# Editing a minibinder against a DUF2087 domain-containing protein

A histidine, able both to pack against rings and to form hydrogen bonds, sat among nonpolar and charged side chains in a largely helical site on the target, a DUF2087 domain-containing protein from Micrococcales. The design facing it was a 64-residue minibinder. Nothing here was measured: every structure and outcome was computed.

Target sequence: MTQDADLKTVIRARMERTGETYTAAQAAVLALPPPEVTRAVDEIARLVRPFVDGERIVSIPVKRRRRVAVLLHLLSRFEIGRSYAESEVTAILGAAHEDHAWLRRELVNYRYLHRDSGIYRVTTSVPERDATEAQEIPVDEAAFLRSLRTHRGQVQAPG

Starting binder: DDLIRIMRRLIRSKKFSPEIRAYLRIYIRVYRRLRGFSDSSFFRRKARAYERLFRIYYEILQAD

Co-folded model of the target and the binder:
Amino acid sequence: MTQDADLKTVIRARMERTGETYTAAQAAVLALPPPEVTRAVDEIARLVRPFVDGERIVSIPVKRRRRVAVLLHLLSRFEIGRSYAESEVTAILGAAHEDHAWLRRELVNYRYLHRDSGIYRVTTSVPERDATEAQEIPVDEAAFLRSLRTHRGQVQAPG
Amino acid sequence: DDLIRIMRRLIRSKKFSPEIRAYLRIYIRVYRRLRGFSDSSFFRRKARAYERLFRIYYEILQAD
């Protein structure tokens, strides 16, 4: 257990070392989730709520912005940095909805999954979007994609 | 429920800068939405991560 005085001392030592403001140093020491990442997760949660029951997608939305929110939600079931065979992708998506082949194609079409020589990977960069595609995107993609990062395993970070 | 009340009390204690307090209010709101999902969902797992984080803040920043 860290006493309050010990925490302030650690924060101030960091300020001296880094030149950060007190607020920046405090945020770093507390490992605060970035608020933009938090907001992106919140917005996807809000948009997909009517279509999600446990791990199931009970229906695919008619409106494109909500469909993209479902795609981003499904992307959360994949680990960044991991390679997947098509059968593994099918198993993950099939657990969510019977139309797994369509969902797989949509994740590739929106460039959230990249396929090369039968191997699938989660995008490591924000997809480039023209004006028409940009209108379909319901959230800050960069912020949401950062929410999918895991550090040294499967433990979910809050933000 | 009790955790949210505790976190609001910590925010009022002014142990955090104004900017950090604003962030914590956002985190509390988001936690309330995310915890409403089933235990198996990505969003409920995120809610549990917020619970762990708030407990750590409480332990570190207890008055007295």
């Amino acid at each position: 257990m860290t006493q309050d005085a010990d925490l302030k001392t650690v924060i101030r030592a960091r300020m001296e070392r880094t030149g950060e403001t007190y607020t920046a140093a405090q945020a770093a020491v507390l490992a605060l989730p970035p608020p933009e990442v938090t907001r992106a997760v919140d917005e996807i949660a809000r948009l997909v709520r009517p279509f999600v029951d446990g791990e199931r997608i009970v229906s695919i939305p008619v409106k494109r912005r909500r469909r993209v929110a479902v795609l981003l939600h499904l992307l959360s079931r994949f680990e960044i940095g991991r390679s997947y065979a098509e059968s593994e992708v099918t198993a993950i998506l099939g657990a969510a909805h019977e139309d797994h082949a369509w969902l797989r194609r949509e994740l590739v079409n929106y460039r959230y999954l990249h396929r090369d020589s039968g191997i699938y990977r989660v995008t490591t960069s924000v997809p480039e979007r023209d004006a028409t595609e940009a209108q379909e995107i319901p959230v800050d993609e960069a912020a949401f994609l950062r929410s999918l990062r895991t550090h040294r395993g499967q433990v979910q970070a809050p933000g | 429920d009790d955790l949210i009340r505790i976190m609001r009390r910590l925010i009022r204690s002014k142990k955090f800068s104004p900017e950090i307090r604003a962030y914590l209010r956002i985190y509390i709101r988001v936690y309330r939405r995310l915890r409403g999902f089933s235990d198996s969902s990505f969003f409920r797992r995120k809610a549990r991560a917020y619970e762990r984080l708030f407990r750590i803040y409480y332990e570190i920043l207890q008055a007295d």

Each variant was made by editing the best design so far, initially the starting binder, and was compared with it.

## p.Phe37Tyr and p.Leu53Ile

Once p.Phe37Tyr and p.Leu53Ile were in the sequence, predicted affinity was far lower, and both were dropped. The binder's loop residue 37 still lay against target Ala45 and Arg49, while its residue 53 moved from target Pro33 to Leu32. The binder shifted and lost hydrogen bonds to target Arg49 and Glu55. Either edit could have been responsible.

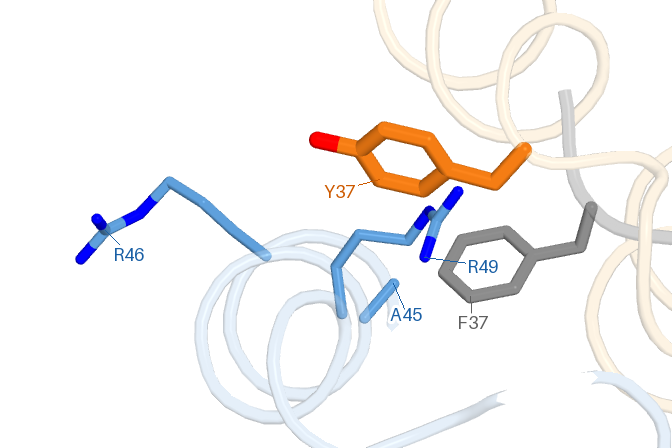
The p.Phe37Tyr edit, with the old side chain gray, the new one orange and target Ala45, Arg46 and Arg49 blue. Only one of the repeated predictions is pictured each time, with dashes for its possible hydrogen bonds; the text follows the consensus of the predictions, so the two can differ.

## p.Phe42His

What p.Phe42His did to predicted binding was reduce it, so the phenylalanine stayed. From the binder's third helix, Phe42 had rested against target Ser76, Phe144 and Leu148. Histidine lost the Phe144 contact, suggesting that a smaller, more polar ring suited this mostly nonpolar patch less well.

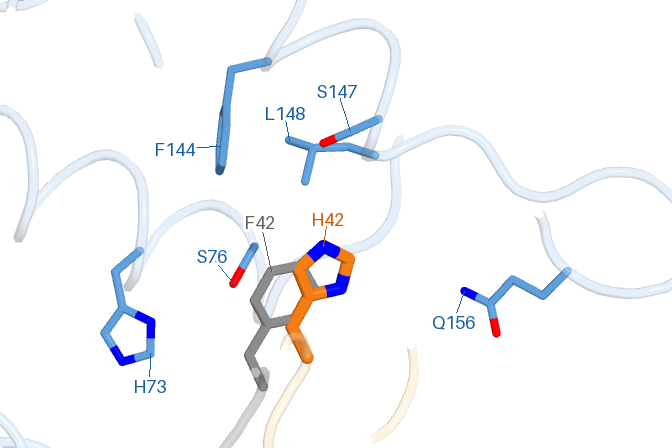
The p.Phe42His edit among target His73, Ser76, Phe144 and Leu148.

## p.Glu59Ser and p.Ile60Met

Following p.Glu59Ser and p.Ile60Met, the target was predicted to be bound about as well as before, and neither was adopted. In the binder's third helix, residue 59 gave up a marginal contact with target Thr2, and residue 60 loosened against target Leu7. These contacts seemed to matter little in this pose.

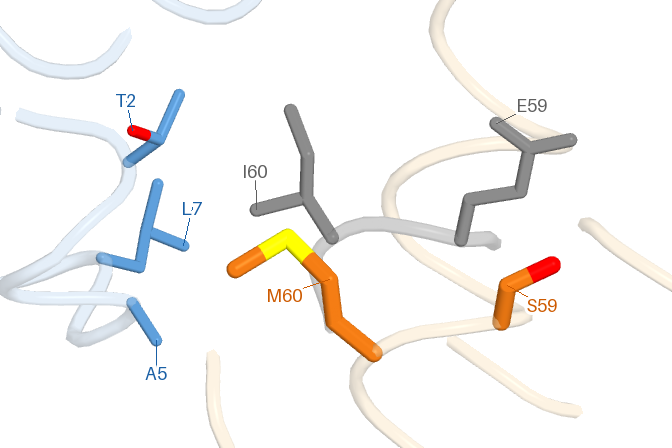
The p.Glu59Ser and p.Ile60Met edits near target Thr2, Ala5 and Leu7.

## p.Ser40Ala

With p.Ser40Ala in place, computed affinity was essentially unchanged, and serine was retained. This binder loop residue had formed a hydrogen bond with target Glu55, which alanine, lacking a hydroxyl, only brushed. The bond was apparently worth little, perhaps because water could replace it.

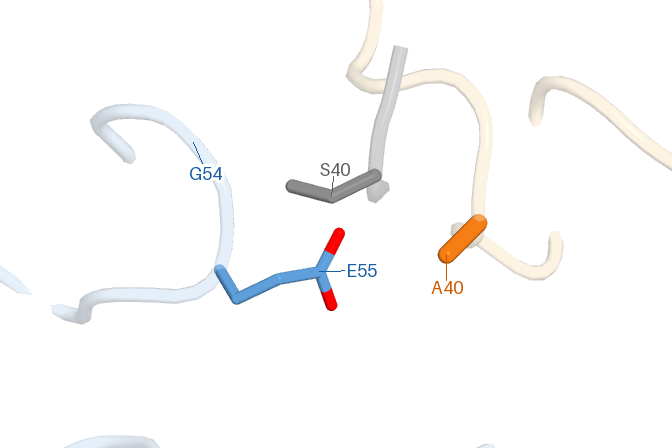
The p.Ser40Ala edit beside target Gly54 and Glu55.

## p.Phe37Ile and p.Tyr57Ile

The effect of p.Phe37Ile with p.Tyr57Ile was to reduce predicted binding sharply, and the pair was discarded. Binder Ile37 still met target Ala45 and Arg49. In the third helix, binder Tyr57 had covered target Leu30 and Leu32, whereas isoleucine scarcely reached Leu32. Binder Phe43 also lost target Val41 and Ile44. A new salt bridge from binder Arg44 to target Glu55 evidently did not make up for the changes.

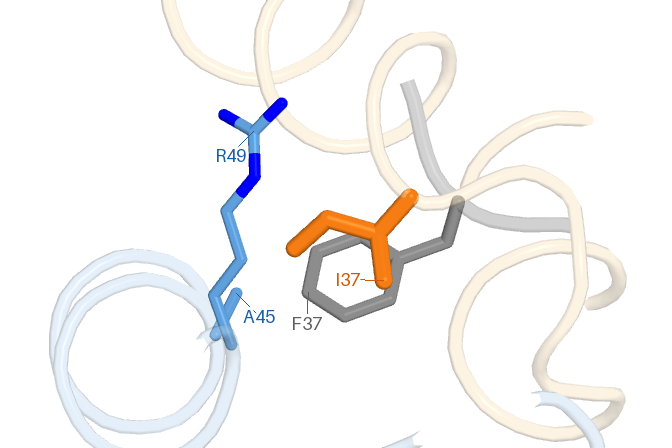
The p.Phe37Ile edit with target Ala45 and Arg49.

## p.Arg33Tyr and p.Arg45His

After p.Arg33Tyr and p.Arg45His, the target was expected to be bound less well, so neither was kept. Arg33, in the binder's second helix, had lain along target Asp42, Ala45 and Arg46, forming a salt bridge with the aspartate. Tyrosine instead met target Val41 and Ala45 and hydrogen-bonded to His73 in a shifted pose. Binder residue 45 had no stable contact in either form, making the lost charge pair a plausible but unproven cause.

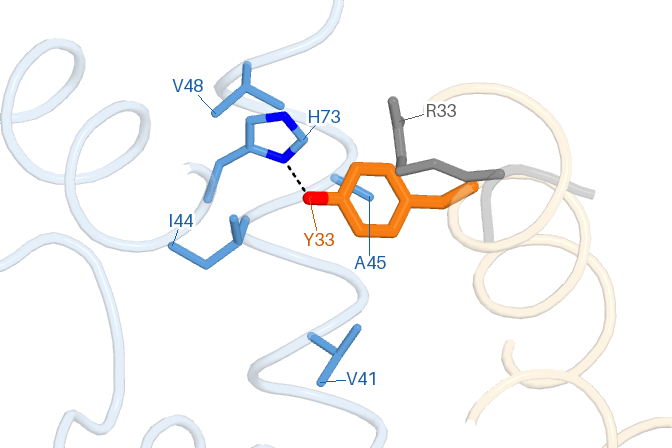
The p.Arg33Tyr edit near target Val41, Ala45 and His73, with the old binder laid onto the new pose.

## p.Ser40Asn

Once p.Ser40Asn was introduced, predicted affinity was higher, and this became the best design so far. Where serine had bonded to target Glu55, asparagine formed hydrogen bonds to target His73 and the Gly54 backbone. Its longer amide side chain probably bridged groups that neither serine nor alanine could. Binder Ser41 took over bonding to target Glu55, and binder Phe42 gained contact with target His73, although some packing was lost elsewhere.

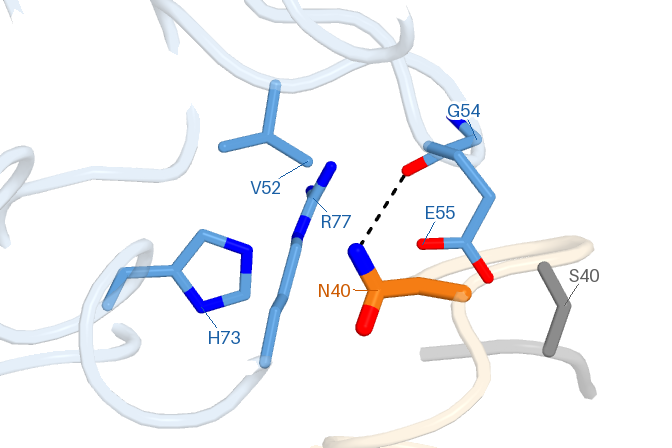
The p.Ser40Asn edit among target Gly54, Glu55 and His73.

## p.Asp39Ser and p.Phe42Ile

What p.Asp39Ser and p.Phe42Ile did to modelled binding was weaken it greatly, and both were rejected. Binder Phe42 had contacted target His73, Ser76, Phe144 and Leu148, but isoleucine kept only Ser76, suggesting that nonpolar character alone could not replace the ring. The binder's loop also suffered: residue 39 lost its faint contacts, and neighbouring hydrogen bonds to target Gly54 and Glu55 disappeared.

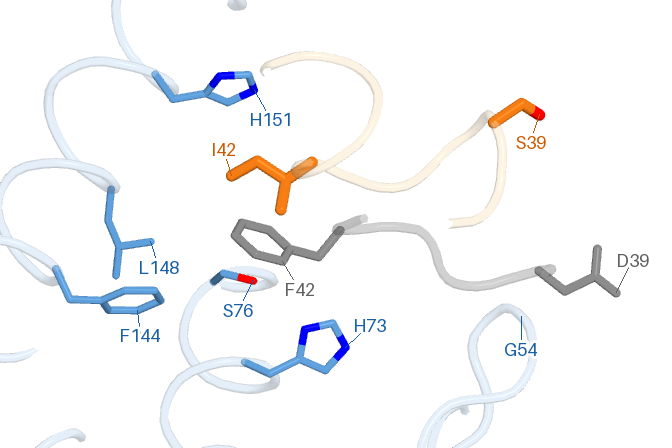
The p.Asp39Ser and p.Phe42Ile edits with target Gly54, His73, Ser76, Phe144 and Leu148.

## p.Leu34Val and p.Ala63Arg

Following p.Leu34Val and p.Ala63Arg, the target was predicted to be bound far less well, and the variant was set aside. Binder residue 34, in the second helix, only grazed target Val41 and Ala45 before and after, while the new arginine in the tail just reached target Gln3. Elsewhere, packing was both gained and lost. The contacts did not explain so large a decline.

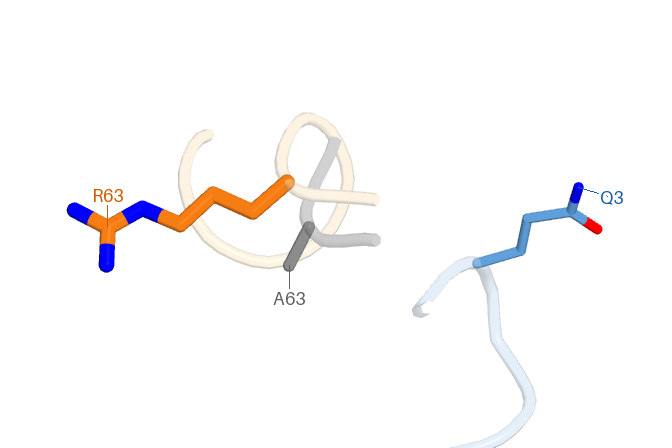
The p.Ala63Arg edit near target Gln3.

## p.Phe42Tyr and p.Asp64Glu

With p.Phe42Tyr and p.Asp64Glu in the sequence, computed affinity was much lower, so neither went forward. Tyrosine lost the binder's packing against target His73, Phe144 and Leu148 and hardly met Ser76. The binder's terminal residue gained only a glancing contact with target Asp4. The patch may have lacked room for a hydroxyl, though that edit was not tested alone.

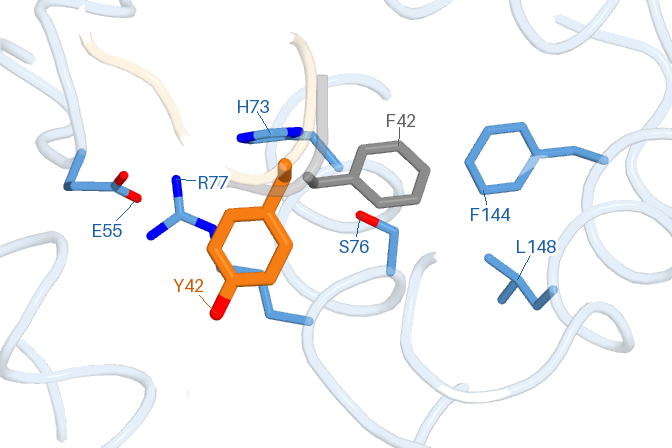
The p.Phe42Tyr edit among target His73, Ser76, Phe144 and Leu148.

## p.Arg33Trp and p.Asp39Ala

Together, p.Arg33Trp and p.Asp39Ala reduced predicted binding severely and were dropped. The variant could not be placed reliably on the target, so its contacts were unknown. Binder Asp39 had only skimmed target Gly54 and Glu55, whereas binder Arg33 had paired with target Asp42. A bulky, neutral tryptophan could not supply that salt bridge, which may have contributed.

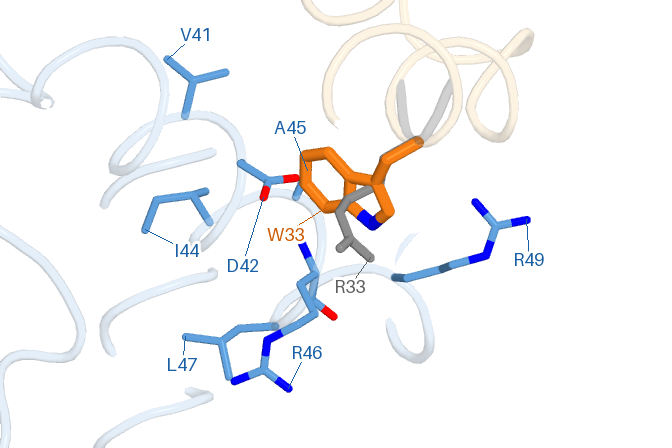
The p.Arg33Trp edit near target Asp42, Ala45 and Arg46, with the variant laid onto the earlier design's pose.

## p.Ile26Glu and p.Val30Ala

After p.Ile26Glu and p.Val30Ala, the target was expected to be bound better, and both second-helix edits joined p.Ser40Asn in the best design so far. Binder Ile26 had made little contact with target Thr38 and Arg39; glutamate lay against Arg39 and formed a salt bridge with it. Binder residue 30, now smaller, lost target Thr38 but kept Asp42. Charge pairing offered a likely explanation, although the alanine could also have helped.

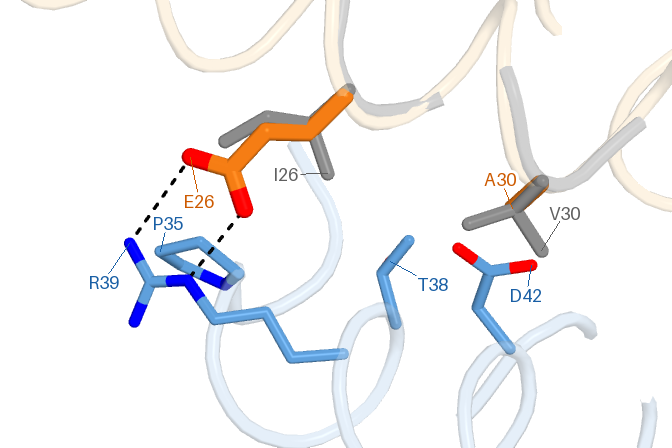
The p.Ile26Glu and p.Val30Ala edits with target Thr38, Arg39 and Asp42.

## p.Ile20Met and p.Tyr27Gln

Once p.Ile20Met and p.Tyr27Gln were in the second helix, predicted affinity was far lower, and both were discarded. Binder residue 20 had no lasting contact either way. Binder Tyr27 had leaned on target Pro33 and Thr38 and hydrogen-bonded to the Pro33 backbone, and glutamine preserved none of this. The pose moved and the salt bridge to target Arg39 broke, so the ring may have helped position the helix.

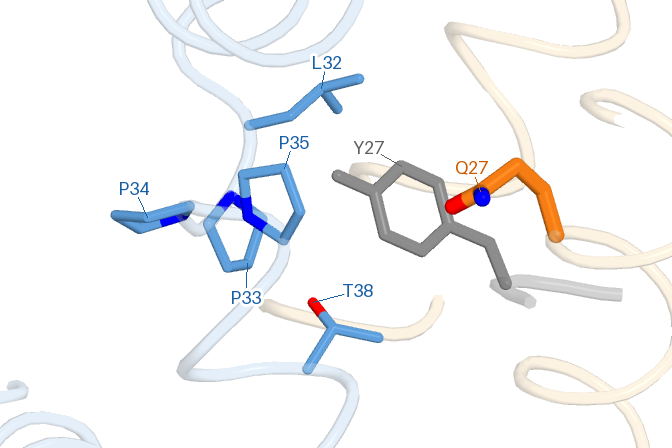
The p.Tyr27Gln edit beside target Pro33, Pro35 and Thr38.

## p.Glu26Asp and p.Phe43Ile

What p.Glu26Asp and p.Phe43Ile did to computed binding was lower it steeply, and neither was retained. The shorter binder Asp26 kept the salt bridge to target Arg39 but not the packing. In the third helix, binder Phe43 had spanned target Ala45, Val48 and His73, while isoleucine reached only His73. Binder Asn40 and Phe42 also lost their hold on that histidine, hinting that these neighbours depended on one another.

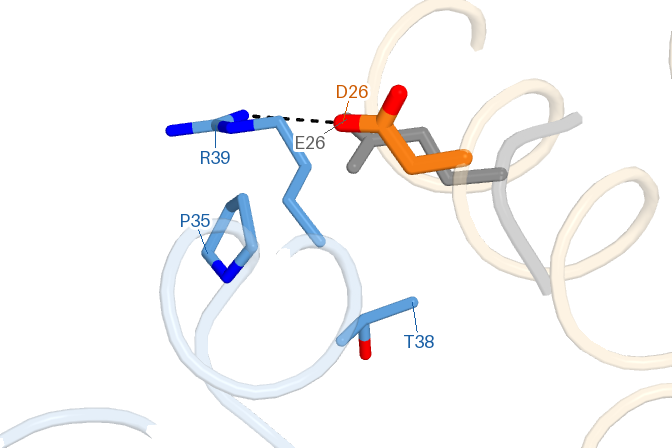
The p.Glu26Asp edit near target Pro35, Thr38 and Arg39.

## p.Ala49Leu and p.Ile60Ala

Following p.Ala49Leu and p.Ile60Ala, the target was predicted to be bound more tightly, and both were carried forward. In the binder's third helix, the enlarged residue 49 exchanged target Pro158 for Pro33. Binder Ile60 had by then no consistent partner, whereas alanine nestled against target Thr9 and Val10. Binder Ser17 gained a hydrogen bond to the target Met1 backbone, while binder Tyr27 lost its bond to target Pro33. Redistributing bulk along the helix may have improved the fit, but neither edit could be credited alone.

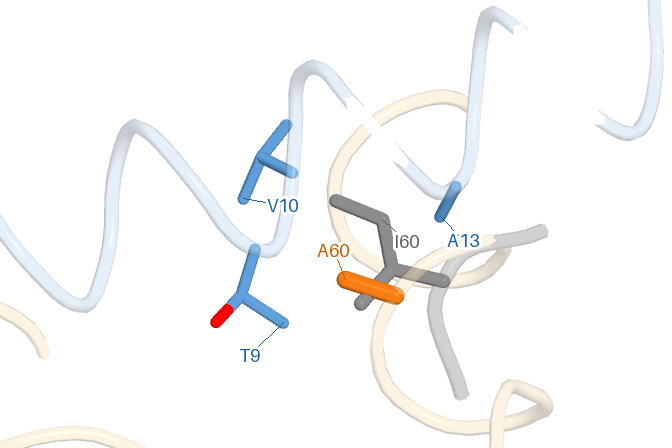
The p.Ile60Ala edit near target Thr9, Val10 and Ala13, with the old binder laid onto the new pose.

## p.Glu59Ala

With p.Glu59Ala in place, predicted affinity was far lower, so glutamate stayed. Binder Glu59 had come to rest against the oppositely charged target Arg17. Alanine lost that contact, the pose shifted, and binder Phe16 and Ser17 parted from target Val10 and Met1. Serine had been tolerated here alongside p.Ile60Met, suggesting that the glutamate mattered only once it had a close partner.

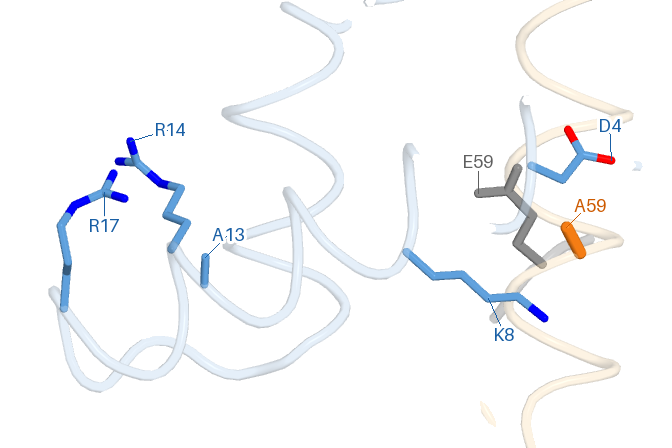
The p.Glu59Ala edit with target Ala13, Arg14 and Arg17.

## p.Ile20Tyr

The effect of p.Ile20Tyr was to reduce modelled binding, and it was not adopted. Binder Ile20 now sat against target Asp6, and tyrosine reached Gln3 as well. Binder Tyr23 gained hydrogen bonds, but contacts with target Met1, Val10 and Pro35 were lost elsewhere. The larger ring may have displaced more useful interactions than it added.

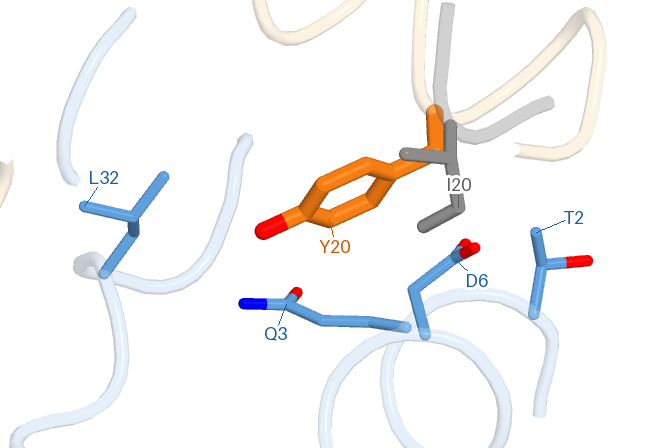
The p.Ile20Tyr edit near target Gln3, Asp6 and Leu32.

## The resulting design

The best design overall carried p.Ile26Glu, p.Val30Ala, p.Ser40Asn, p.Ala49Leu and p.Ile60Ala. It was predicted to bind far better than the starting binder, with a confidently modelled interface.

Final binder: DDLIRIMRRLIRSKKFSPEIRAYLREYIRAYRRLRGFSDNSFFRRKARLYERLFRIYYEALQAD

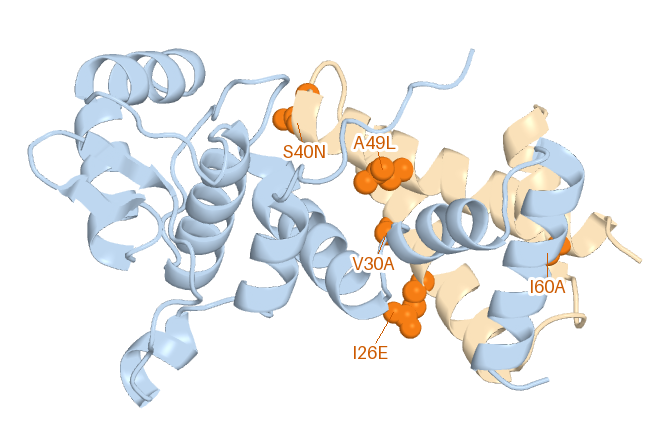
The whole final complex, with the target pale blue, the binder pale orange and side chains that differ from the start as orange spheres.

## What the target wanted from a binder

The predictions favored phenylalanines at binder positions 42 and 43, covering the mostly nonpolar surface around target His73, with Asn40 hydrogen-bonding beside them. Along the binder's second helix, they favored Tyr27 against target Pro35 and Thr38, and complementary charges: binder Glu26 for target Arg39, and binder Arg33 for target Asp42. Small Ala30 was favored together with Glu26, and nonpolar Leu49 together with small Ala60. In that setting, binder Glu59 was preferred opposite target Arg17.

On the evidence of single edits, the binder substitutions to avoid were histidine at 42, tyrosine at 20 and alanine at 59. Paired edits argued, less conclusively, against replacing the binder's interface rings with isoleucine or glutamine, adding hydroxyls to Phe37 or Phe42, and trading Arg33 for an aromatic side chain.